The target is the ferredoxin subunit of a non-heme iron oxygenase from an Acidobacteriota bacterium.

Target sequence: MPFVPALPLSALPEGERVGIRLGGHEIVLFRVDGRIHAFEDRCPHLGARLSEVGHVRAGTVICVLHCAKFDLETGRVLAIPAEEDLVRFATRVVGGTIEVELGD

Starting antibody Fv, numbered sequentially along each chain: VH: EVQLVESGGGLVQPGGSLRLSCAASGFTSDIYFMHWVRQAPGKGLEWVASILIDRGITSYADSVKGRFTISADTSKNTAYLQMNSLRAEDTAVYYCARLVLFELEDHVSPALAYWGQGTLVTVSS VL: DIQMTQSPSSLSASVGDRVTITCRASQSIYYFLAWYQQKPGSAPSLLIYSYSNLQSGVPSRFSGSRSGTDFTLTISSLQPEDFATYYCQQSENALLITFGQGTKVEIK

Modelled complex:
């Protein structure tokens, strides 16, 4: 089962983020310009929880605690001090529910 | 433009309490931190506490941990420092300051770009 | 905790002198260092961020540099308005910052 139900779409307002636990993963969801972006809820630099300290600016995710910067679409690292990409998960919206592909 | 105005300083006895306010104008919806930084008479700058306002995530210097509480009320554009169990060594001018994330070509770097005028707290018998 | 060791604690200089102030971080802070100027009776003001970037309105006689964990503020030709106390500050973690002890620059 590649996609699992995560959260009602109505529970994640536009421009907001939320941390969830799903299938043993800690996941952050961002809603930006009507699209859902999912990553592991852990900055690869020092493990900061992106649901707490991750902010989106101009197509990037910034961990504002340590100023690490990543591409919103791909999770690719864009700035030091981070040296590794975010772990990204595919998402879809089905019947008003956000679903996440965990790859299990 | 951002302006920061501290208030609430004064004379207080050891063991007493005091609440400082930092009123901000020109706040945006951008990412921001508020810091309290103090300076004892004739001494250097000492960081006291910080808050990431949108999630209320806080941090404290060891010298004030357990005695001081930083908070914010976004509806009033105001940050607060509740100071309990005050000691003589807490005597200082208390500044609030806003940390800004400067975006540069290939990185992001923070700095305290905006400072209030300071409010004096004197802890004396 | 990251310690910032700033030196010297004070110096005396004449108008026109080249002034150098140093800070050493106890561990890597990357480029997360800022410099502040404070005049008596006033709040500090931001001078340099990201160890070498001048804040808007700061004269070009101020410059910053880094070698590993050693950071330097230089004033190439000291002016009368530059007599002040200078602080370095690290922000490797934006919620846990530390200042150097300060350097008072006095007129000789």
């Amino acid at each position: 089962m590649p996609f699992v139900p995560a959260l009602p779409l109505s529970a994640l307002p536009e421009g907001e983020r939320v941390g969830i636990r799903l299938g043993g993963h800690e996941i952050v969801l961002f809603r930006v310009d009507g699209r859902i972006h999912a990553f592991e809820d852990r900055c690869p630099h020092l493990g900061a929880r992106l649901s707490e300290v991750g902010h989106v600016r101009a197509g990037t995710v910034i961990c504002v605690l340590h100023c690490a910067k990543f591409d919103l679409e791909t999770g690719r690292v864009l700035a030091i001090p981070a040296e590794e990409d975010l772990v990204r998960f595919a998402t879809r919206v089905v019947g008003g529910t956000i679903e996440v592909e965990l790859g299990d | 433009e951002v302006q920061l105005v501290e208030s609430g300083g004064g004379l207080v006895q050891p063991g007493g309490s005091l609440r400082l306010s930092c009123a901000a104008s020109g706040f945006t919806s951008d990412i921001y931190f508020m810091h309290w930084v103090r300076q004892a008479p004739g001494k250097g700058l000492e960081w006291v506490a910080s808050i990431l306002i949108d999630r209320g995530i806080t941090s404290y210097a060891d010298s004030v941990k357990g005695r001081f509480t930083i908070s914010a009320d976004t509806s009033k554009n105001t940050a607060y420092l509740q100071m309990n169990s005050l000691r003589a060594e807490d005597t200082a001018v208390y500044y609030c300051a806003r940390l800004v994330l400067f975006e540069l070509e290939d990185h992001v770097s923070p700095a305290l770009a905006y400072w209030g005028q300071g409010t004096l707290v004197t802890v004396s018998s | 905790d990251i310690q910032m060791t700033q030196s010297p604690s004070s110096l005396s200089a004449s108008v026109g002198d080249r002034v150098t102030i140093t800070c050493r971080a106890s561990q890597s802070i990357y480029y997360f260092l800022a410099w502040y100027q404070q005049k008596p009776g006033s709040a500090p003001s931001l001078l340099i961020y990201s160890y070498s970037n001048l804040q808007s309105g700061v004269p070009s006689r101020f410059s910053g540099s880094r070698s590993g964990t050693d950071f330097t503020l230089t004033i190439s030709s000291l002016q009368p308005e530059d007599f002040a106390t200078y602080y370095c500050q690290q922000s490797e973690n934006a919620l846990l910052i530390t200042f150097g002890q300060g350097t008072k620059v006095e007129i000789k």

All structures and outcomes here are computed predictions, untested by experiment.

Q: In CDR-H2, VH R55 lies against target R17 and E52 and hydrogen-bonds to the R17 backbone. In CDR-L3, VL A94 pairs backbones with target L65. What does VH R55H + VL A94I do?

A: Predicted binding is weaker. VH H55 bonds to target R17 but leaves E52, while VL I94 adds contact with target V64. Nearby, VH D54 loses its bond to target H55, and VH L52 leaves target V64. Either replacement could be responsible.

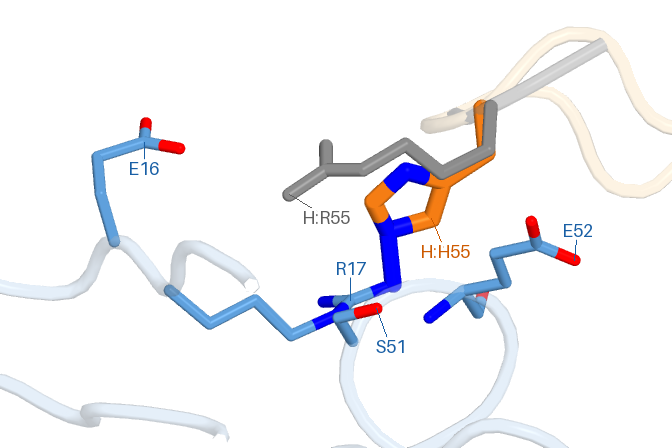
VH R55H near target R17 and E52, with the old side chain gray, the new one orange and target residues blue. Throughout, dashed lines are the polar contacts of just the one model drawn; the discussion ignores those that don't recur across predictions.

Q: VH D54 forms a salt bridge with target R17 and a hydrogen bond with target H55. How does VH D54H fare?

A: It is strongly disfavored by the calculation. The histidine finds no lasting partner, and VH R55 loses its bond to the target backbone. A negative charge beside target R17 probably anchors this loop.

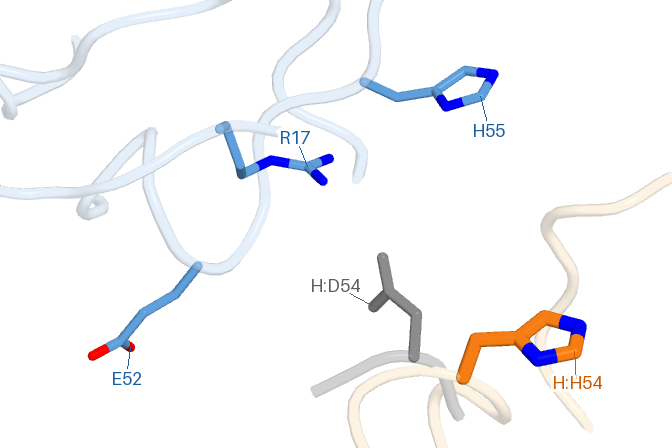
VH D54H near target R17, E52 and H55.

Q: What about VH D54Q + VH V108L, which changes that aspartate along with a CDR-H3 valine resting on target C67?

A: Predicted binding weakens. VH L108 additionally reaches target I62, but VH Q54 makes no stable contact. The missing carboxylate is again the likely cost.

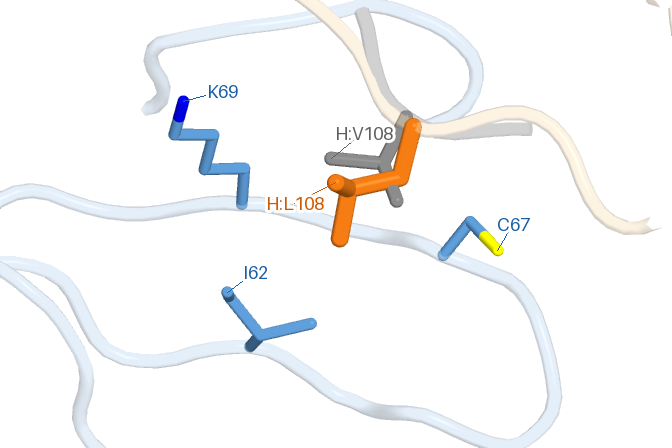
VH V108L near target I62, C67 and K69.

Q: VL Y30 in CDR-L1 touches target P81, and VL A94 sits against target L65. What follows from VL Y30S + VL A94S?

A: The calculation favors the pair, which becomes the running best. VL S30 leaves the target, while VL S94 keeps the backbone pairing and adds hydrogen bonds to the main chain of target V64 and L65. A small hydroxyl plausibly suits this loop's exposed backbone, though neither replacement is tested alone.

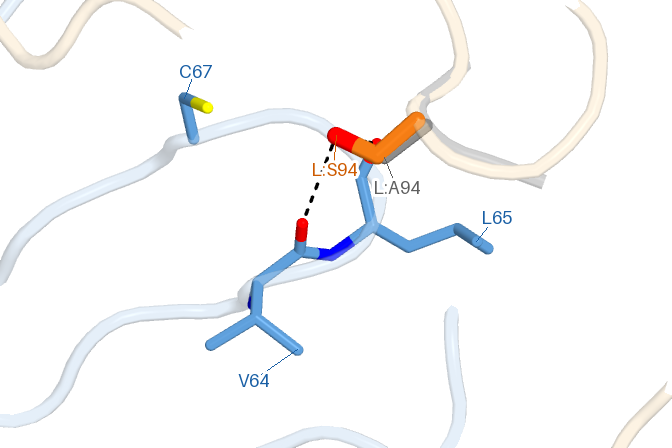
VL A94S near target V64, L65 and C67.

Q: VH L52 contacts target V53 and V64, and VL F32 contacts target C67 and P81. How does VH L52F + VL F32Y compare?

A: Predicted binding is weaker. VH F52 loses target V53, and VL Y32 trades target P81 for a bond to the H66 backbone. VH D54 also stops bonding to target H55. The larger side chains may fit these nonpolar spots less well.

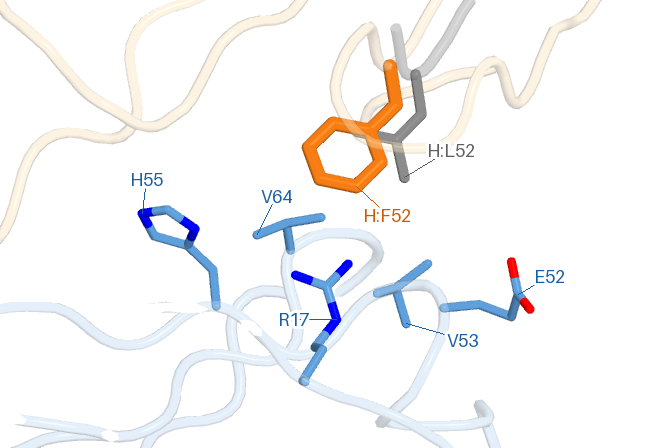
VH L52F near target V53, H55 and V64.

Q: VH R55 touches target E52 but also sits close to the like charge of target R17. What does reversing its charge with VH R55E do?

A: The calculation disfavors it. VH E55 forms a salt bridge with target R17 and bonds to target H55, but VH D54 loses those same interactions. The new acid seems merely to displace its neighbor, while contact with target E52 disappears.

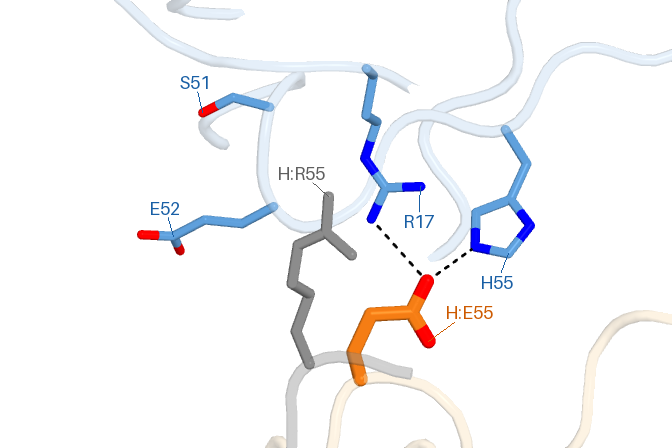
VH R55E near target R17, E52 and H55.

Q: VH L101 in CDR-H3 rests on target V64 and bonds through its backbone to target R57. VL E92 only grazes target H45, L46, L65 and H66. What happens with VH L101R + VL E92R?

A: The pair is heavily disfavored by the calculation. No reliable complex emerges, so new contacts cannot be read. Positive charge beside target V64 and R57 may be unwelcome, but either arginine could be the cause.

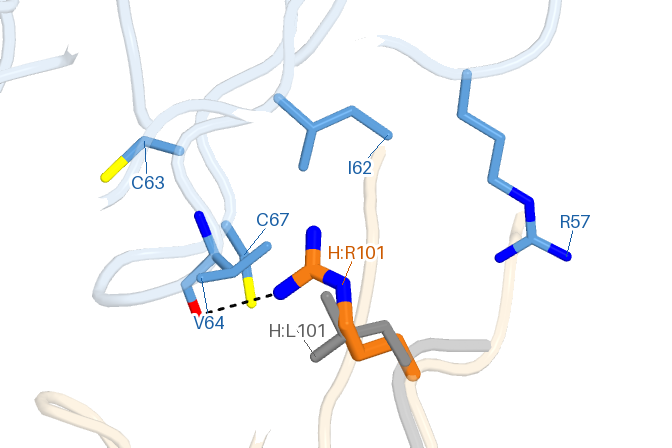
VH L101R near target R57, I62 and V64.

Q: VH R55 lies along target R17 and E52, whereas VH L104 has no regular partner. Where does VH R55D + VH L104D land?

A: Predicted binding is essentially unchanged, and the running best stays. VH D55 takes over target R17 and H55 from VH D54, and VH D104 just brushes target K69. The contacts do not explain why this fares differently from VH R55E.

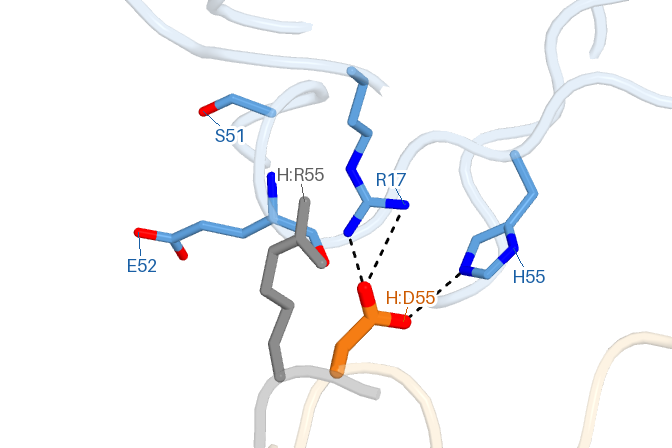
VH R55D near target R17, E52 and H55.

Q: VH I57 leans on target E52, and VH H107 on target I80. What is the effect of VH I57S + VH H107D?

A: Predicted binding is much weaker. Each new residue scarcely reaches its partner. Short polar side chains probably leave these surfaces uncovered, though their shares of the loss are unknown.

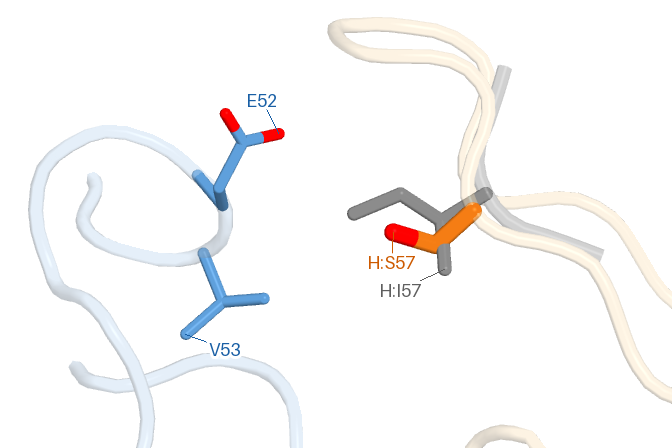
VH I57S near target E52 and V53.

Q: What does VH R55Y do, putting an aromatic ring where arginine meets target R17 and E52?

A: The calculation strongly disfavors it. The tyrosine keeps those contacts and adds a bond to the target S51 backbone, yet VH D54 loses target H55. The ring may disturb its neighbor, but the contacts hardly account for so large a drop.

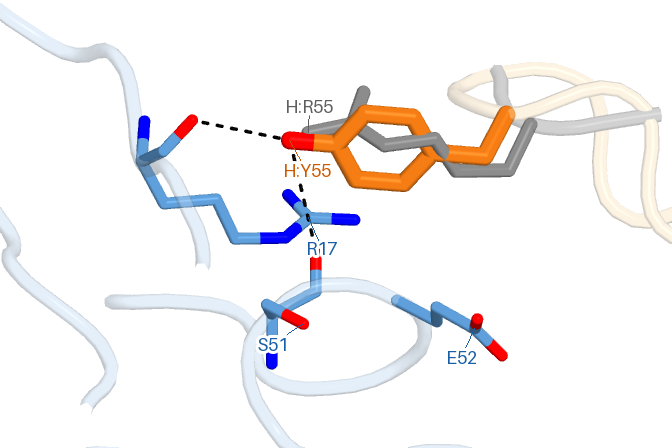
VH R55Y near target R17, S51 and E52.

Q: VL Y31 sits against target I80. How does VL Y31H fare?

A: Predicted binding is stronger, and this becomes the running best. The histidine still touches target I80, and in CDR-H1, VH D30 gains contact with target R57. The smaller ring may let the antibody settle differently.

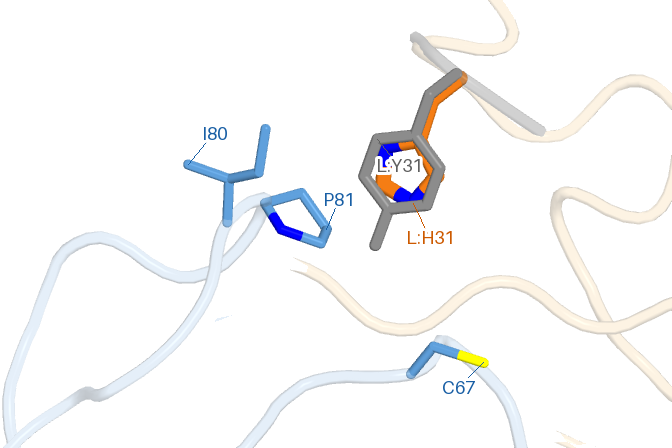
VL Y31H near target I80 and P81.

Q: VL F32 covers target C67 and P81, while VL L95 touches target L65. What comes of VL F32S + VL L95I?

A: This pair is disfavored by the calculation. VL I95 keeps target L65, but VL S32 makes no lasting contact, and VL N93 leaves target L65. Losing the ring's nonpolar surface is the likelier cause.

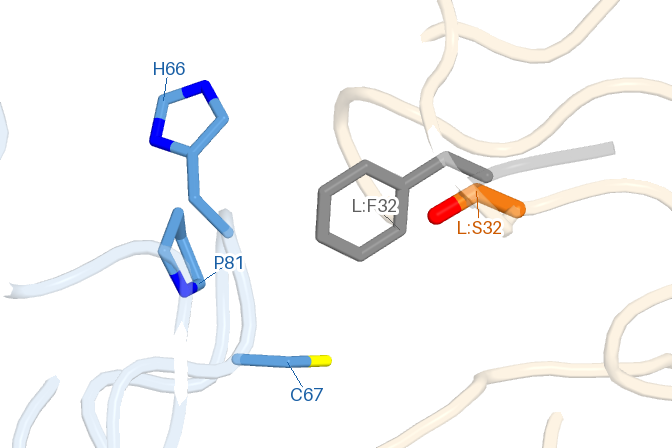
VL F32S near target C67 and P81.

Q: VL S30 has no steady partner, and VL H31 touches target I80. What happens when VL S30Y + VL H31Y restores the original tyrosines?

A: Predicted binding weakens. VL Y30 reaches target H45 and P81, and VL Y31 bonds to the target I80 backbone. However, VH D30 loses contact with target R57, and VH R55 and VH D106 lose bonds to the backbones of target S51 and I80, respectively. Bulk in CDR-L1 may gain local contacts at VH's expense.

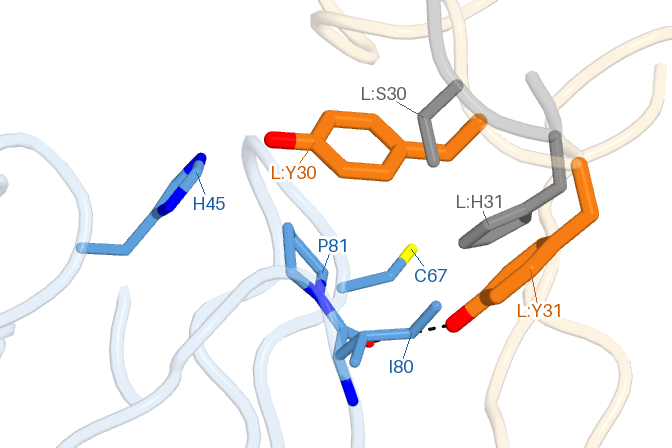
VL S30Y + VL H31Y near target H45, I80 and P81.

Q: VH D30 forms a salt bridge with target R57, and VH L101 touches target V64 and bonds to R57. How does VH D30E + VH L101F compare?

A: The calculation disfavors it. VH E30 keeps the charge but loses the salt bridge, and VH F101 gains target C67 but drops the backbone bond. Engaging target R57 appears to depend on geometry as well as charge.

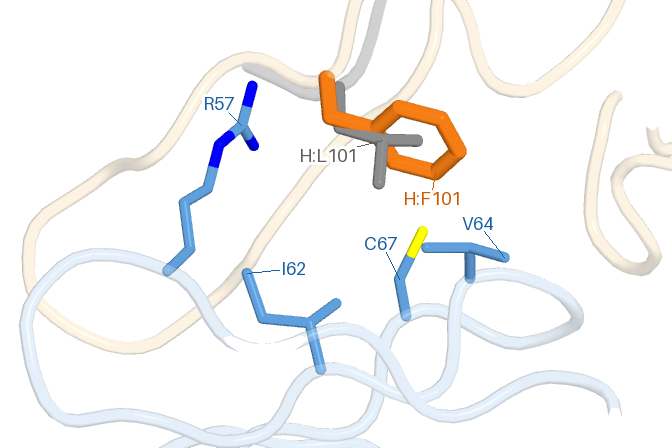
VH L101F near target R57, V64 and C67.

Q: VH E103 forms salt bridges with target R57 and K69. What does VH E103W do?

A: Predicted binding is far weaker. Tryptophan lies against target R57, I62 and K69 but cannot balance the positive charges, and VH D30 and VH L101 also lose contacts with target R57. This basic patch seems to need an acid.

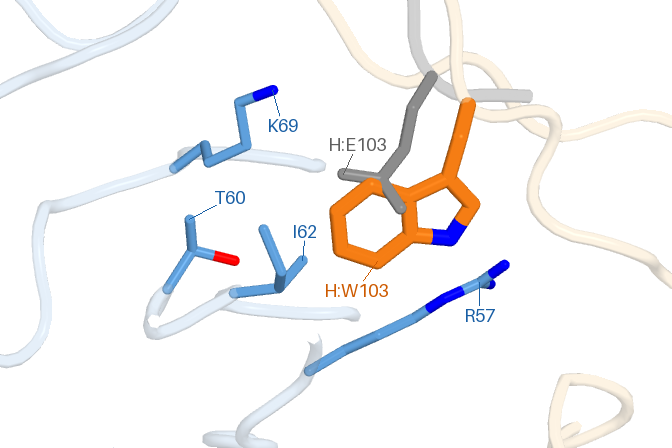
VH E103W near target R57, I62 and K69.

Q: VH I57R + VH E103Q changes the isoleucine against target E52 and the glutamate bridging target R57 and K69. What results?

A: Predicted binding is weaker. VH R57 only skims target E52, forming no salt bridge, and VH Q103 manages just a hydrogen bond to target K69. This fits a need for charge at VH 103, although lost packing at VH 57 may contribute.

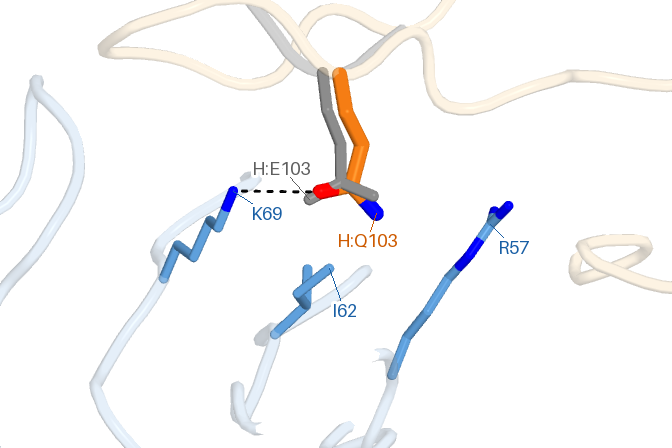
VH E103Q near target R57 and K69.

Q: VH H107 rests against target I80. How does VH H107R fare?

A: It is favored by the calculation and becomes the running best. Arginine keeps the contact with target I80, while VH D30 packs less closely against target R57. The long side chain may cover the isoleucine better, but no new interaction explains the gain.

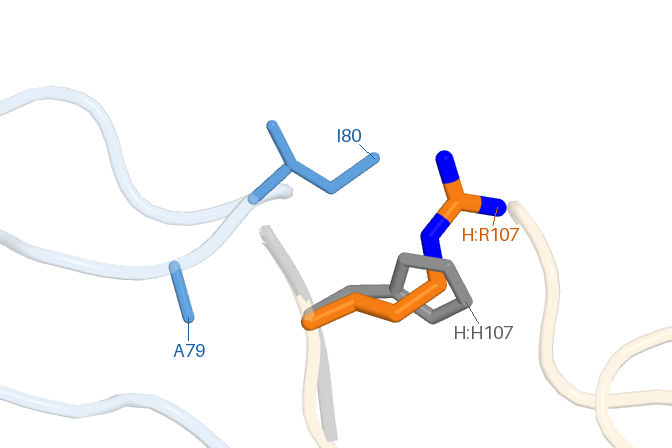
VH H107R near target A79 and I80.

The best design overall carries VH H107R + VL Y30S + VL Y31H + VL A94S. Its interface is modelled confidently, and its predicted binding is much stronger than that of the starting antibody.

Final sequences: VH: EVQLVESGGGLVQPGGSLRLSCAASGFTSDIYFMHWVRQAPGKGLEWVASILIDRGITSYADSVKGRFTISADTSKNTAYLQMNSLRAEDTAVYYCARLVLFELEDRVSPALAYWGQGTLVTVSS VL: DIQMTQSPSSLSASVGDRVTITCRASQSISHFLAWYQQKPGSAPSLLIYSYSNLQSGVPSRFSGSRSGTDFTLTISSLQPEDFATYYCQQSENSLLITFGQGTKVEIK

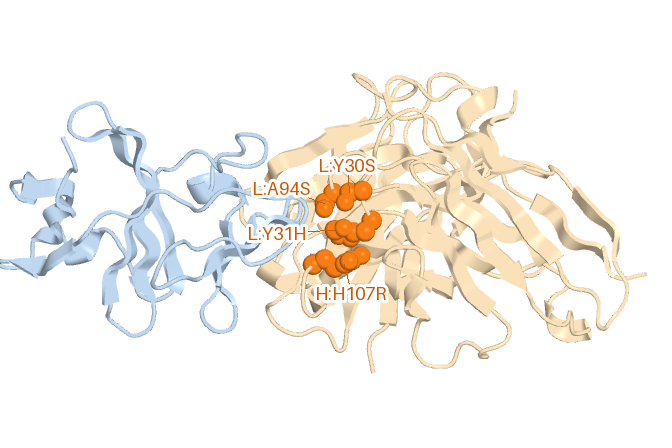
The final complex, with the target pale blue, the antibody pale orange and side chains that differ from the start as orange spheres.

Against this target, the predictions favor well-placed acids facing the basic residues: VH D54 at target R17 and H55, VH E103 at target R57 and K69, and probably VH D30 at target R57. They favor keeping nonpolar contact through VH L52, I57 and L101 and VL F32, against target V53, E52, V64 and C67/P81, respectively. Target I80 is best met by arginine at VH 107 and histidine at VL 31. The target's V64–L65 backbone appears to suit a small hydrogen-bonding residue at VL 94, introduced together with serine at VL 30.

The predictions argue against removing those acids, placing tyrosine or glutamate at VH 55, restoring the CDR-L1 tyrosines, shortening VH 57 and 107 together, or putting arginines at VH 101 and VL 92 together. A new contact is often a poor trade when an established one is lost elsewhere.